# Design review: mutations in a nanobody against an Xre/MbcA/ParS-like antitoxin domain

Target sequence: MDDAERKIDEMTAELRARFENEFGDPAEMLAQPSLQPVLEALDPDYSELQKAAWLVAPCEDLDDEMPLRAVQKGEIDRVVLAAQQTRDITIG

Starting nanobody (VHH) sequence: QVQLVESGGGLVQAEGSLRLSCLVSGDYLLVAIMGWYRQAPGKQREFVARIHPAGRTKYADSVRGRFTISKDNSKKTLYLQMGSLQPEDTAVYYCRLSYMEAYWGQGTQVTVSS

The predicted pose of the binder on its target:
Amino acid sequence: MDDAERKIDEMTAELRARFENEFGDPAEMLAQPSLQPVLEALDPDYSELQKAAWLVAPCEDLDDEMPLRAVQKGEIDRVVLAAQQTRDITIG
Amino acid sequence: QVQLVESGGGLVQAEGSLRLSCLVSGDYLLVAIMGWYRQAPGKQREFVARIHPAGRTKYADSVRGRFTISKDNSKKTLYLQMGSLQPEDTAVYYCRLSYMEAYWGQGTQVTVSS
Repeated sequence: MDDAERKIDEMTAELRARFENEFGDPAEMLAQPSLQPVLEALDPDYSELQKAAWLVAPCEDLDDEMPLRAVQKGEIDRVVLAAQQTRDITIG
Repeated sequence: QVQLVESGGGLVQAEGSLRLSCLVSGDYLLVAIMGWYRQAPGKQREFVARIHPAGRTKYADSVRGRFTISKDNSKKTLYLQMGSLQPEDTAVYYCRLSYMEAYWGQGTQVTVSS
């Protein structure tokens, strides 16, 4: 493992701690059954933290609503469509 | 805490090119959705391009094929390469970072003369 990989791990750890302070454990968030269709639609290259961070950030495809909040309202299909946009590099 | 500093704007003739840069504090490029937006005088701010943490991109129809968003994690910098510029591209360009919240840079002016 070179120094660059070590730095990325350290940087990710700091960002995870900030997430956990605000929202709790990302793994526990992502284990929620209601989120599974959304997680399957997200870019498969996203890490656990990247998936959790996407769920709590304002999402342009959802009119700046937080995807997690939209799921809690029962708007699963709408959020799945937004998550699919993370995978498509050919749409502008 | 989060700082975004745009640069690279300026005056350019139609059909010209510019590269915008956005220096991103800390290590946010690894986990954030990064984007470029623009606002012309008297108009609403509009989406230009977005790059997701894993590198996938999306473009507004008006810039597809002419603009390229990219990033360099080692330099903590987001880029927008703008080609085939037209007067309609004249605007203030803003860097946006989305990680738990949205953060905006101060903007850099791009002016395209006919």

The target was an antitoxin Xre/MbcA/ParS-like toxin-binding domain-containing protein from Rhodobacterales. The site was largely helical, spanning parts of target residues 4–23, 43–64 and 85–88, and mixed hydrophobic side chains with many charged ones. Residues are numbered sequentially along each chain, without an antibody numbering scheme.

Every structure, and every gain or loss described here, was computed rather than measured. The starting nanobody, which could not be placed reliably on the target, served as the first running best.

## Trial 1: P53I+R56M

P53I+R56M was predicted to make the binder less potent. Both mutations put hydrophobic side chains into CDR2, removing a rigid proline and a positive charge. Neither design had a dependable pose, so contacts could not explain the loss.

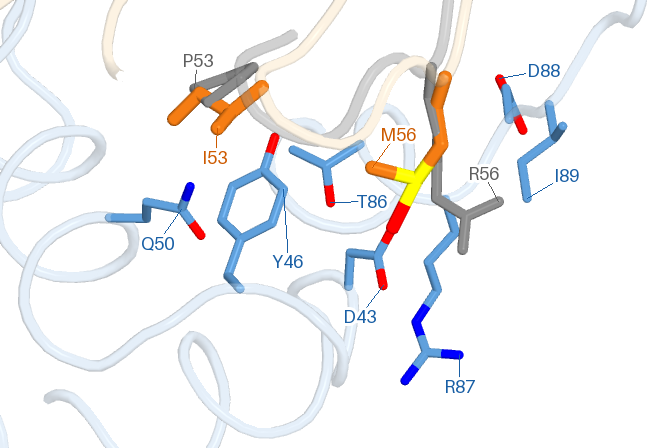
P53I+R56M near target Asp43, Tyr46, Gln50 and Asp88, with old side chains in gray, new ones in orange and target residues in blue. These views use one predicted model apiece and draw its polar contacts as dashes; only those that persist from model to model count as bonds in the text.

## Trial 2: P53R+R56K

The P53R+R56K variant was expected to bind more weakly than the running best. It kept a positive charge at binder position 56 and added another at 53, but its placement remained uncertain.

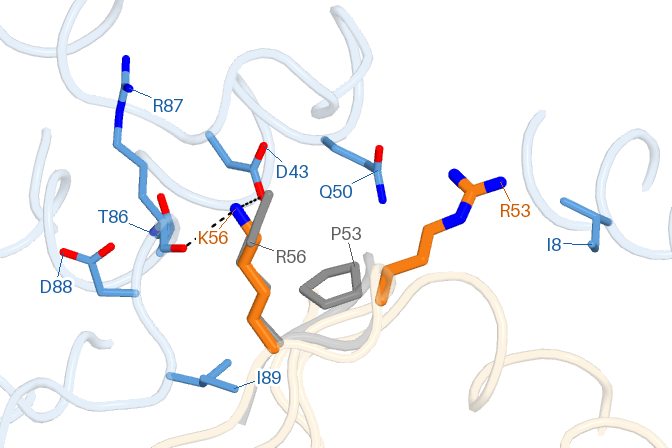
P53R+R56K with target Asp43, Gln50, Arg87 and Asp88.

## Trial 3: A54Y+M100Y

A54Y+M100Y left the modelled hold on the target looser. Tyrosine replaced a small alanine in CDR2 and a flexible methionine in CDR3. The added aromatic surface produced no trustworthy interface.

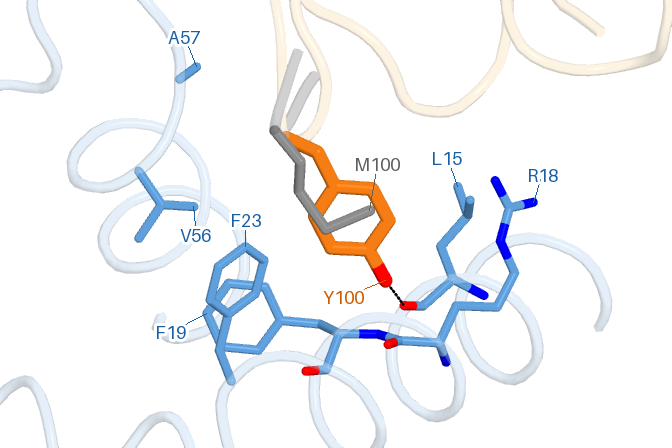
M100Y with target Leu15, Arg18, Phe19, Phe23 and Val56.

## Trial 4: Y28F+K58Y

The computed effect of Y28F+K58Y was unfavorable for binding. CDR1 lost a hydroxyl and CDR2 traded a positive charge for a ring, with no settled complex to show which mattered.

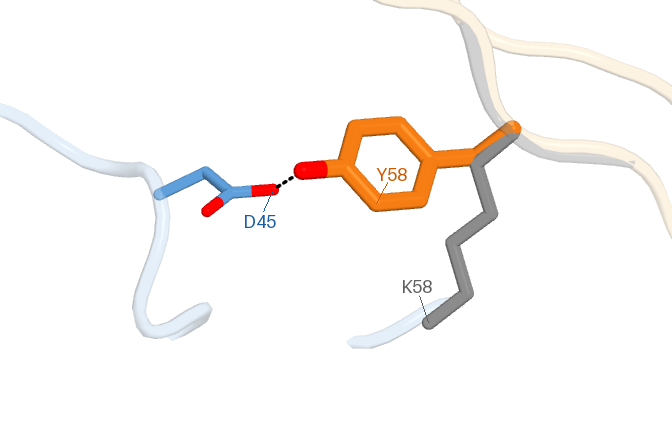
K58Y beside target Asp45, with the old binder overlaid on the new pose.

## Trial 5: Y59W+R96D

With Y59W+R96D, the predicted interaction suffered. The pair enlarged a CDR2 aromatic and reversed a charge in CDR3. An extra carboxylate could be unwelcome on this acidic target, though no reliable contacts supported that inference.

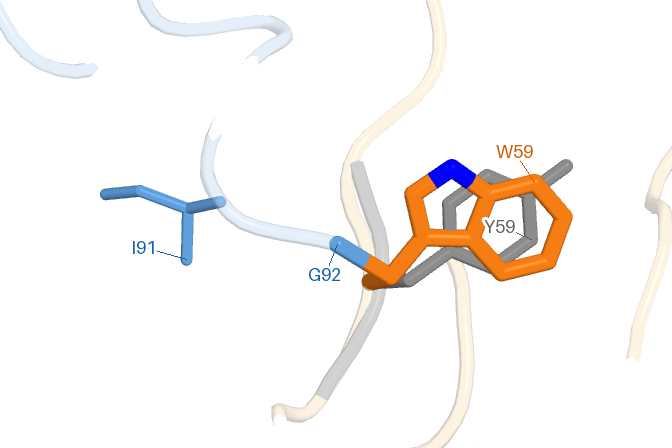
Y59W near target Ile91 and Gly92, with the old binder overlaid on the new pose.

## Trial 6: P53E+T57N

P53E+T57N lowered the binder's predicted potency. CDR2 gained an acid and an amide, and the binding mode stayed unresolved.

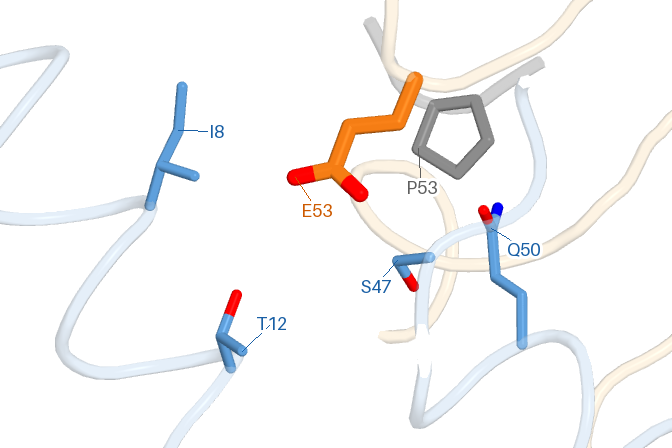
P53E near target Ile8, Thr12, Ser47 and Gln50, with the old binder overlaid on the new pose.

## Trial 7: T57A+Y99R

The T57A+Y99R variant was modelled as a weaker binder than the running best. It trimmed a CDR2 threonine and replaced a CDR3 ring with a cation, again without a credible pose.

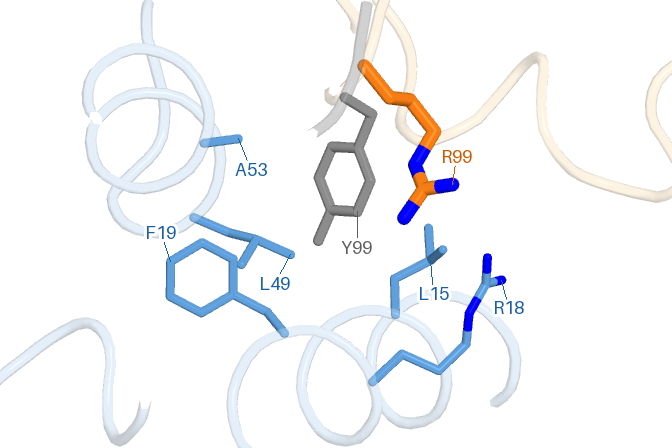
Y99R with target Leu15, Arg18, Phe19, Leu49 and Ala53.

## Trial 8: D27K+R56Q

D27K+R56Q loosened the computed hold on the target. It reversed a charge in CDR1 and neutralized one in CDR2. The structures were too uncertain to supply a cause.

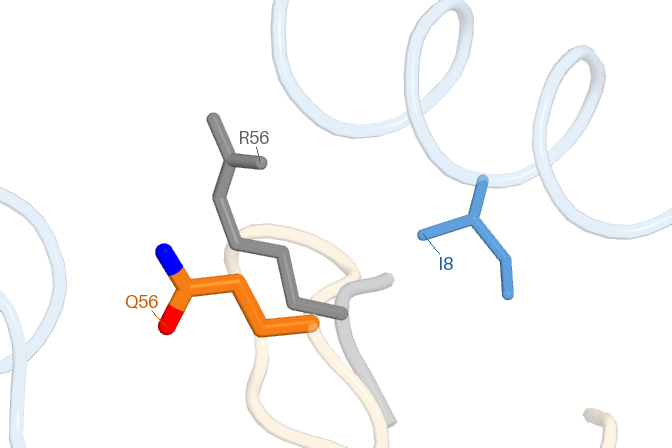
R56Q beside target Ile8, with the old binder overlaid on the new pose.

## Trial 9: R50K+Y99M

R50K+Y99M had an unfavorable predicted effect. Lysine kept the CDR2 charge with fewer hydrogen-bond donors, while methionine kept CDR3 hydrophobic without the ring. Neither could be tied to a particular contact.

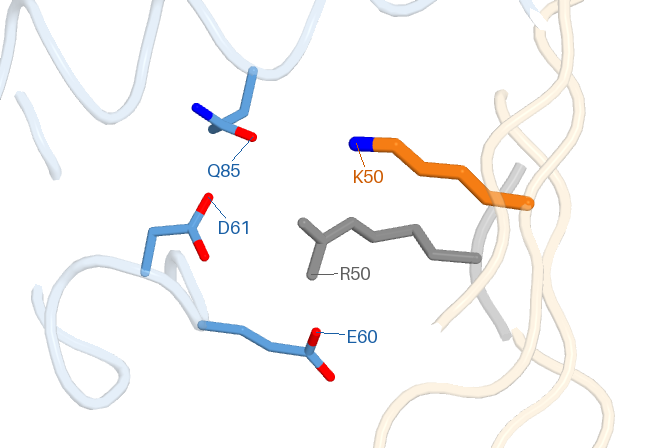
R50K with target Glu60, Asp61 and Gln85.

## Trial 10: L30P+T57I

The modelled interaction suffered with L30P+T57I. Proline constrained the CDR1 backbone and removed its amide hydrogen, and isoleucine made CDR2 more hydrophobic. The binder still found no convincing position.

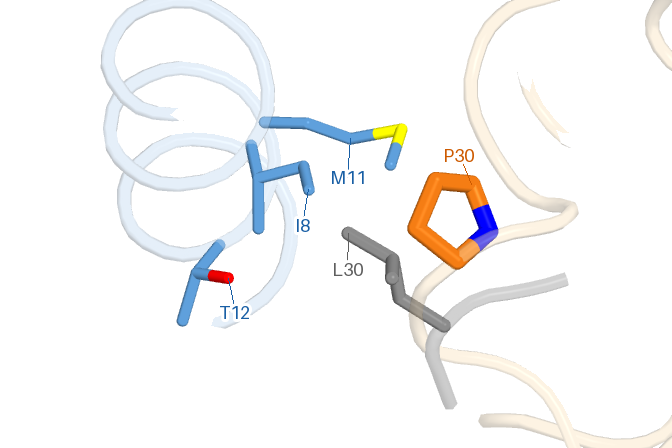
L30P with target Ile8, Met11 and Thr12.

## Trial 11: V31G+P53A

V31G+P53A rendered the binder less potent by prediction. Both mutations removed nonpolar surface and probably made CDR1 and CDR2 more flexible, but the pose was too doubtful to confirm an explanation. The starting sequence remained the running best.

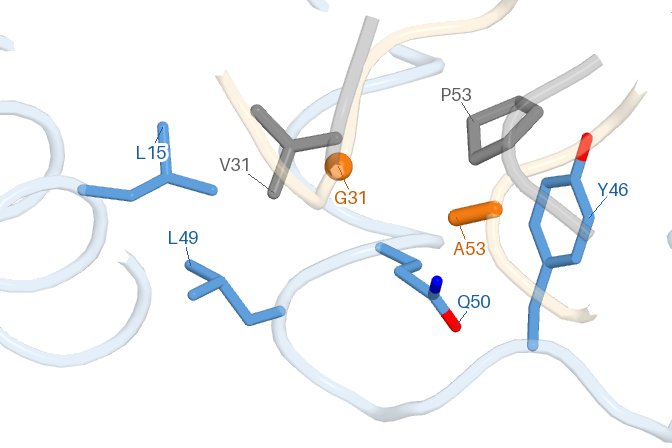
V31G+P53A with target Leu15, Tyr46, Leu49 and Gln50.

## Trial 12: L30W+H52N

The L30W+H52N variant was predicted to bind far more strongly than the running best, and both mutations were carried forward. Where there had been no dependable pose, there was now a defined interface.

In CDR1, binder Trp30 lay against target Ile8, Met11 and Thr12, and its backbone hydrogen-bonded to target Gln50. In CDR2, binder Asn52 rested on target Tyr46 and hydrogen-bonded to Asp43 and the backbone of Thr86.

An indole suits a mostly nonpolar helix face, and a compact amide can link neighboring polar groups. Either or both could have anchored the complex, and this trial did not separate them.

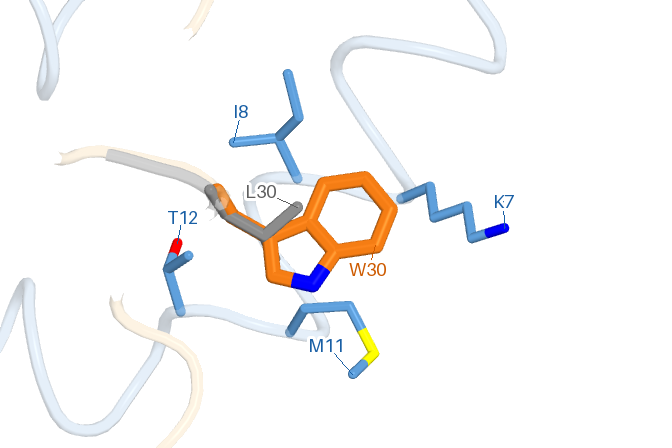
L30W with target Lys7, Ile8, Met11 and Thr12.

## Trial 13: R50F+R96L

R50F+R96L left the predicted hold far looser than that of the running best, and was discarded. Binder Arg50 in CDR2 had formed salt bridges with target Glu60 and Asp61. Binder Arg96 in CDR3 had both packed against Glu60 and paired with its charge.

With hydrophobic residues at these positions, the complex lost its well-defined pose. The likely reason was that the acidic target loop had lost both of its positive partners, although each arginine's share was unknown.

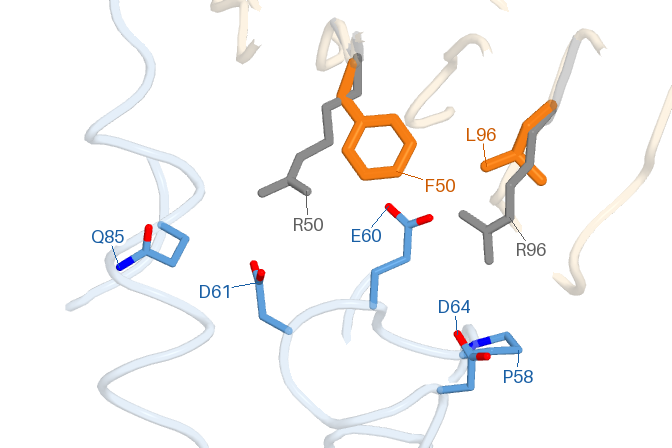
R50F+R96L near target Glu60, Asp61, Asp64 and Gln85, with the variant overlaid on the earlier design's pose.

## Trial 14: T57S+M100G

The computed effect of T57S+M100G was unfavorable, so neither mutation was kept. Binder position 57 in CDR2 was peripheral, only grazing target Ile89 and Thr90 as threonine, and those plus Asp88 as serine.

The larger structural change was in CDR3. Binder Met100 had nestled among target Arg18, Phe19, Glu22, Phe23 and Val56, whereas glycine made only glancing contacts. Binder Tyr99 also lost its packing and hydrogen bond with target Leu15, and binder Tyr103 lost its hydrogen bond to Arg18.

A new salt bridge from binder Arg96 to target Asp64 evidently did not compensate. Vacating the largely hydrophobic patch was the more plausible cause of the loss, though M100G was not tried alone.

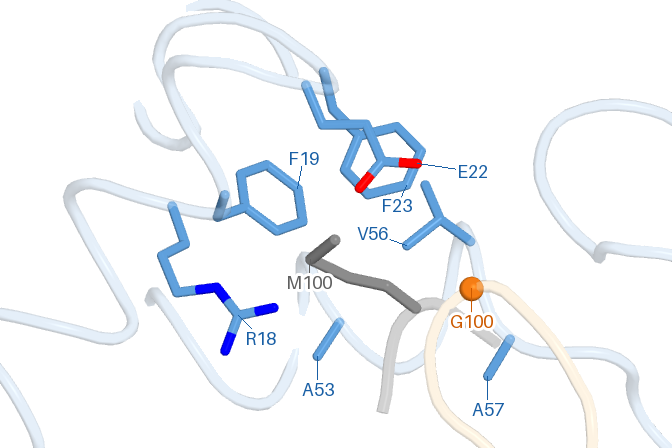
M100G with target Arg18, Phe19, Glu22, Phe23 and Val56.

## Trial 15: W30L+A102F

With W30L+A102F, the predicted interaction benefited, and the variant became the running best. In CDR3, binder Ala102 had only brushed target Pro58, whereas Phe102 packed against Pro58, Glu60 and Asp64. An aromatic face fits well over a proline ring, which may explain the gain.

In CDR1, the restored Leu30 kept the contacts with target Met11 and Thr12 and the backbone hydrogen bond to Gln50, but lost Ile8. Binder Asp27 gained packing on target Leu15 and a salt bridge to Arg18, while coming near the like charge of Glu14. Binder Tyr28 lost its hydrogen bond to Arg18, and binder Val31 and Tyr37 lost their packing on Thr12 and Glu60, respectively.

Tryptophan at position 30 was therefore dispensable, at least with Asn52 and Phe102 present.

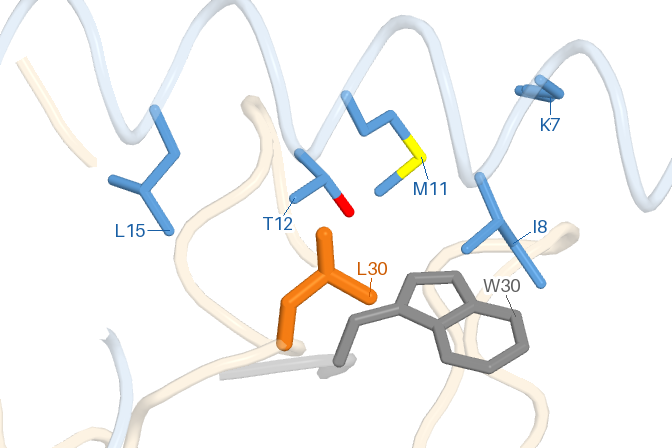
W30L with target Ile8, Met11, Thr12 and Leu15.

## Trial 16: Y28V+I33M

Y28V+I33M made the binder more potent in the predictions, and both CDR1 mutations were kept. Binder Tyr28 had packed against target Leu15, which the smaller valine hardly reached. Binder Ile33 had skimmed target Tyr46 and Trp54, and methionine skimmed only Tyr46.

These direct contacts did not explain the gain. Elsewhere, binder Leu30 picked up target Ile8, while binder Asn73 lost it. Binder Arg50 gained a hydrogen bond to the backbone of target Gln85, and the backbone of binder Pro53 gained one to Gln50. The pair may have let the loops seat better, but neither mutation could be credited alone.

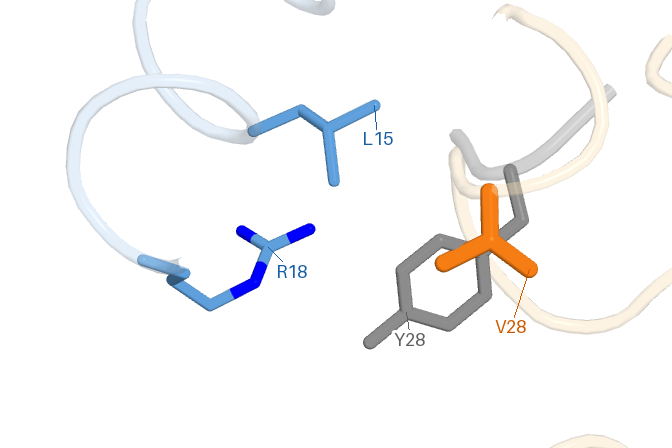
Y28V with target Leu15 and Arg18.

## The resulting design: Y28V+I33M+H52N+A102F

The design from trial 16 was the best overall. It was predicted to bind far better than the start, through an interface modelled with confidence.

Final sequence: QVQLVESGGGLVQAEGSLRLSCLVSGDVLLVAMMGWYRQAPGKQREFVARINPAGRTKYADSVRGRFTISKDNSKKTLYLQMGSLQPEDTAVYYCRLSYMEFYWGQGTQVTVSS

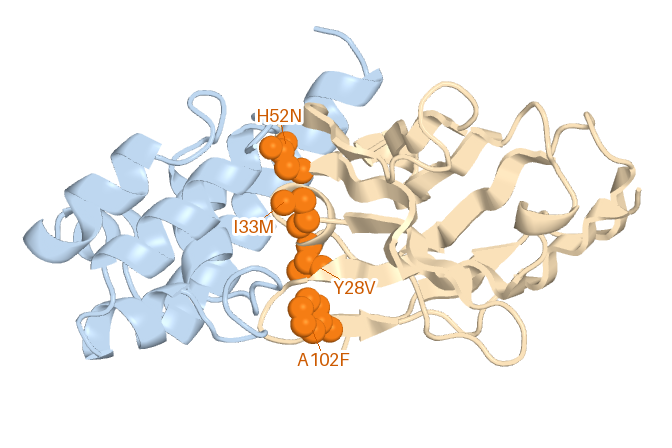
The whole final complex, with the target in pale blue, the binder in pale orange and side chains that differ from the start as orange spheres.

## What this target wants from a binder

The predictions favored hydrophobic side chains over the target's helices. Binder Leu30 covered target Ile8, Met11 and Thr12, and binder Val31 covered Leu15, Leu49, Gln50 and Ala53. In CDR3, Tyr99 sat on target Ala53, while Met100 packed on Phe23 and made a backbone hydrogen bond with Val56. An aromatic at binder position 102 suited target Pro58 and Asp64.

Around target Tyr46, they favored compact CDR2 residues. Binder Asn52 hydrogen-bonded to target Asp43 and the Thr86 backbone, with binder Pro53 and Ala54 packed alongside.

At the acidic loops, they favored arginines. Binder Arg56 paired with target Asp43 and Asp45, and binder Arg96 with Glu60, which also accepted a hydrogen bond from the framework's Tyr37. Binder Arg50 ended up bonded to the target's Gln85 backbone. Conversely, binder Asp27 supplied an acid for target Arg18.

The predictions argued against replacing binder Arg50 and Arg96 with hydrophobic residues and, less strongly, against stripping the side chain from position 100. Every variant that replaced binder Pro53 or Arg56 also fared worse, though all lacked a reliable pose. Because mutations always came in pairs, these preferences for individual positions remain inferences.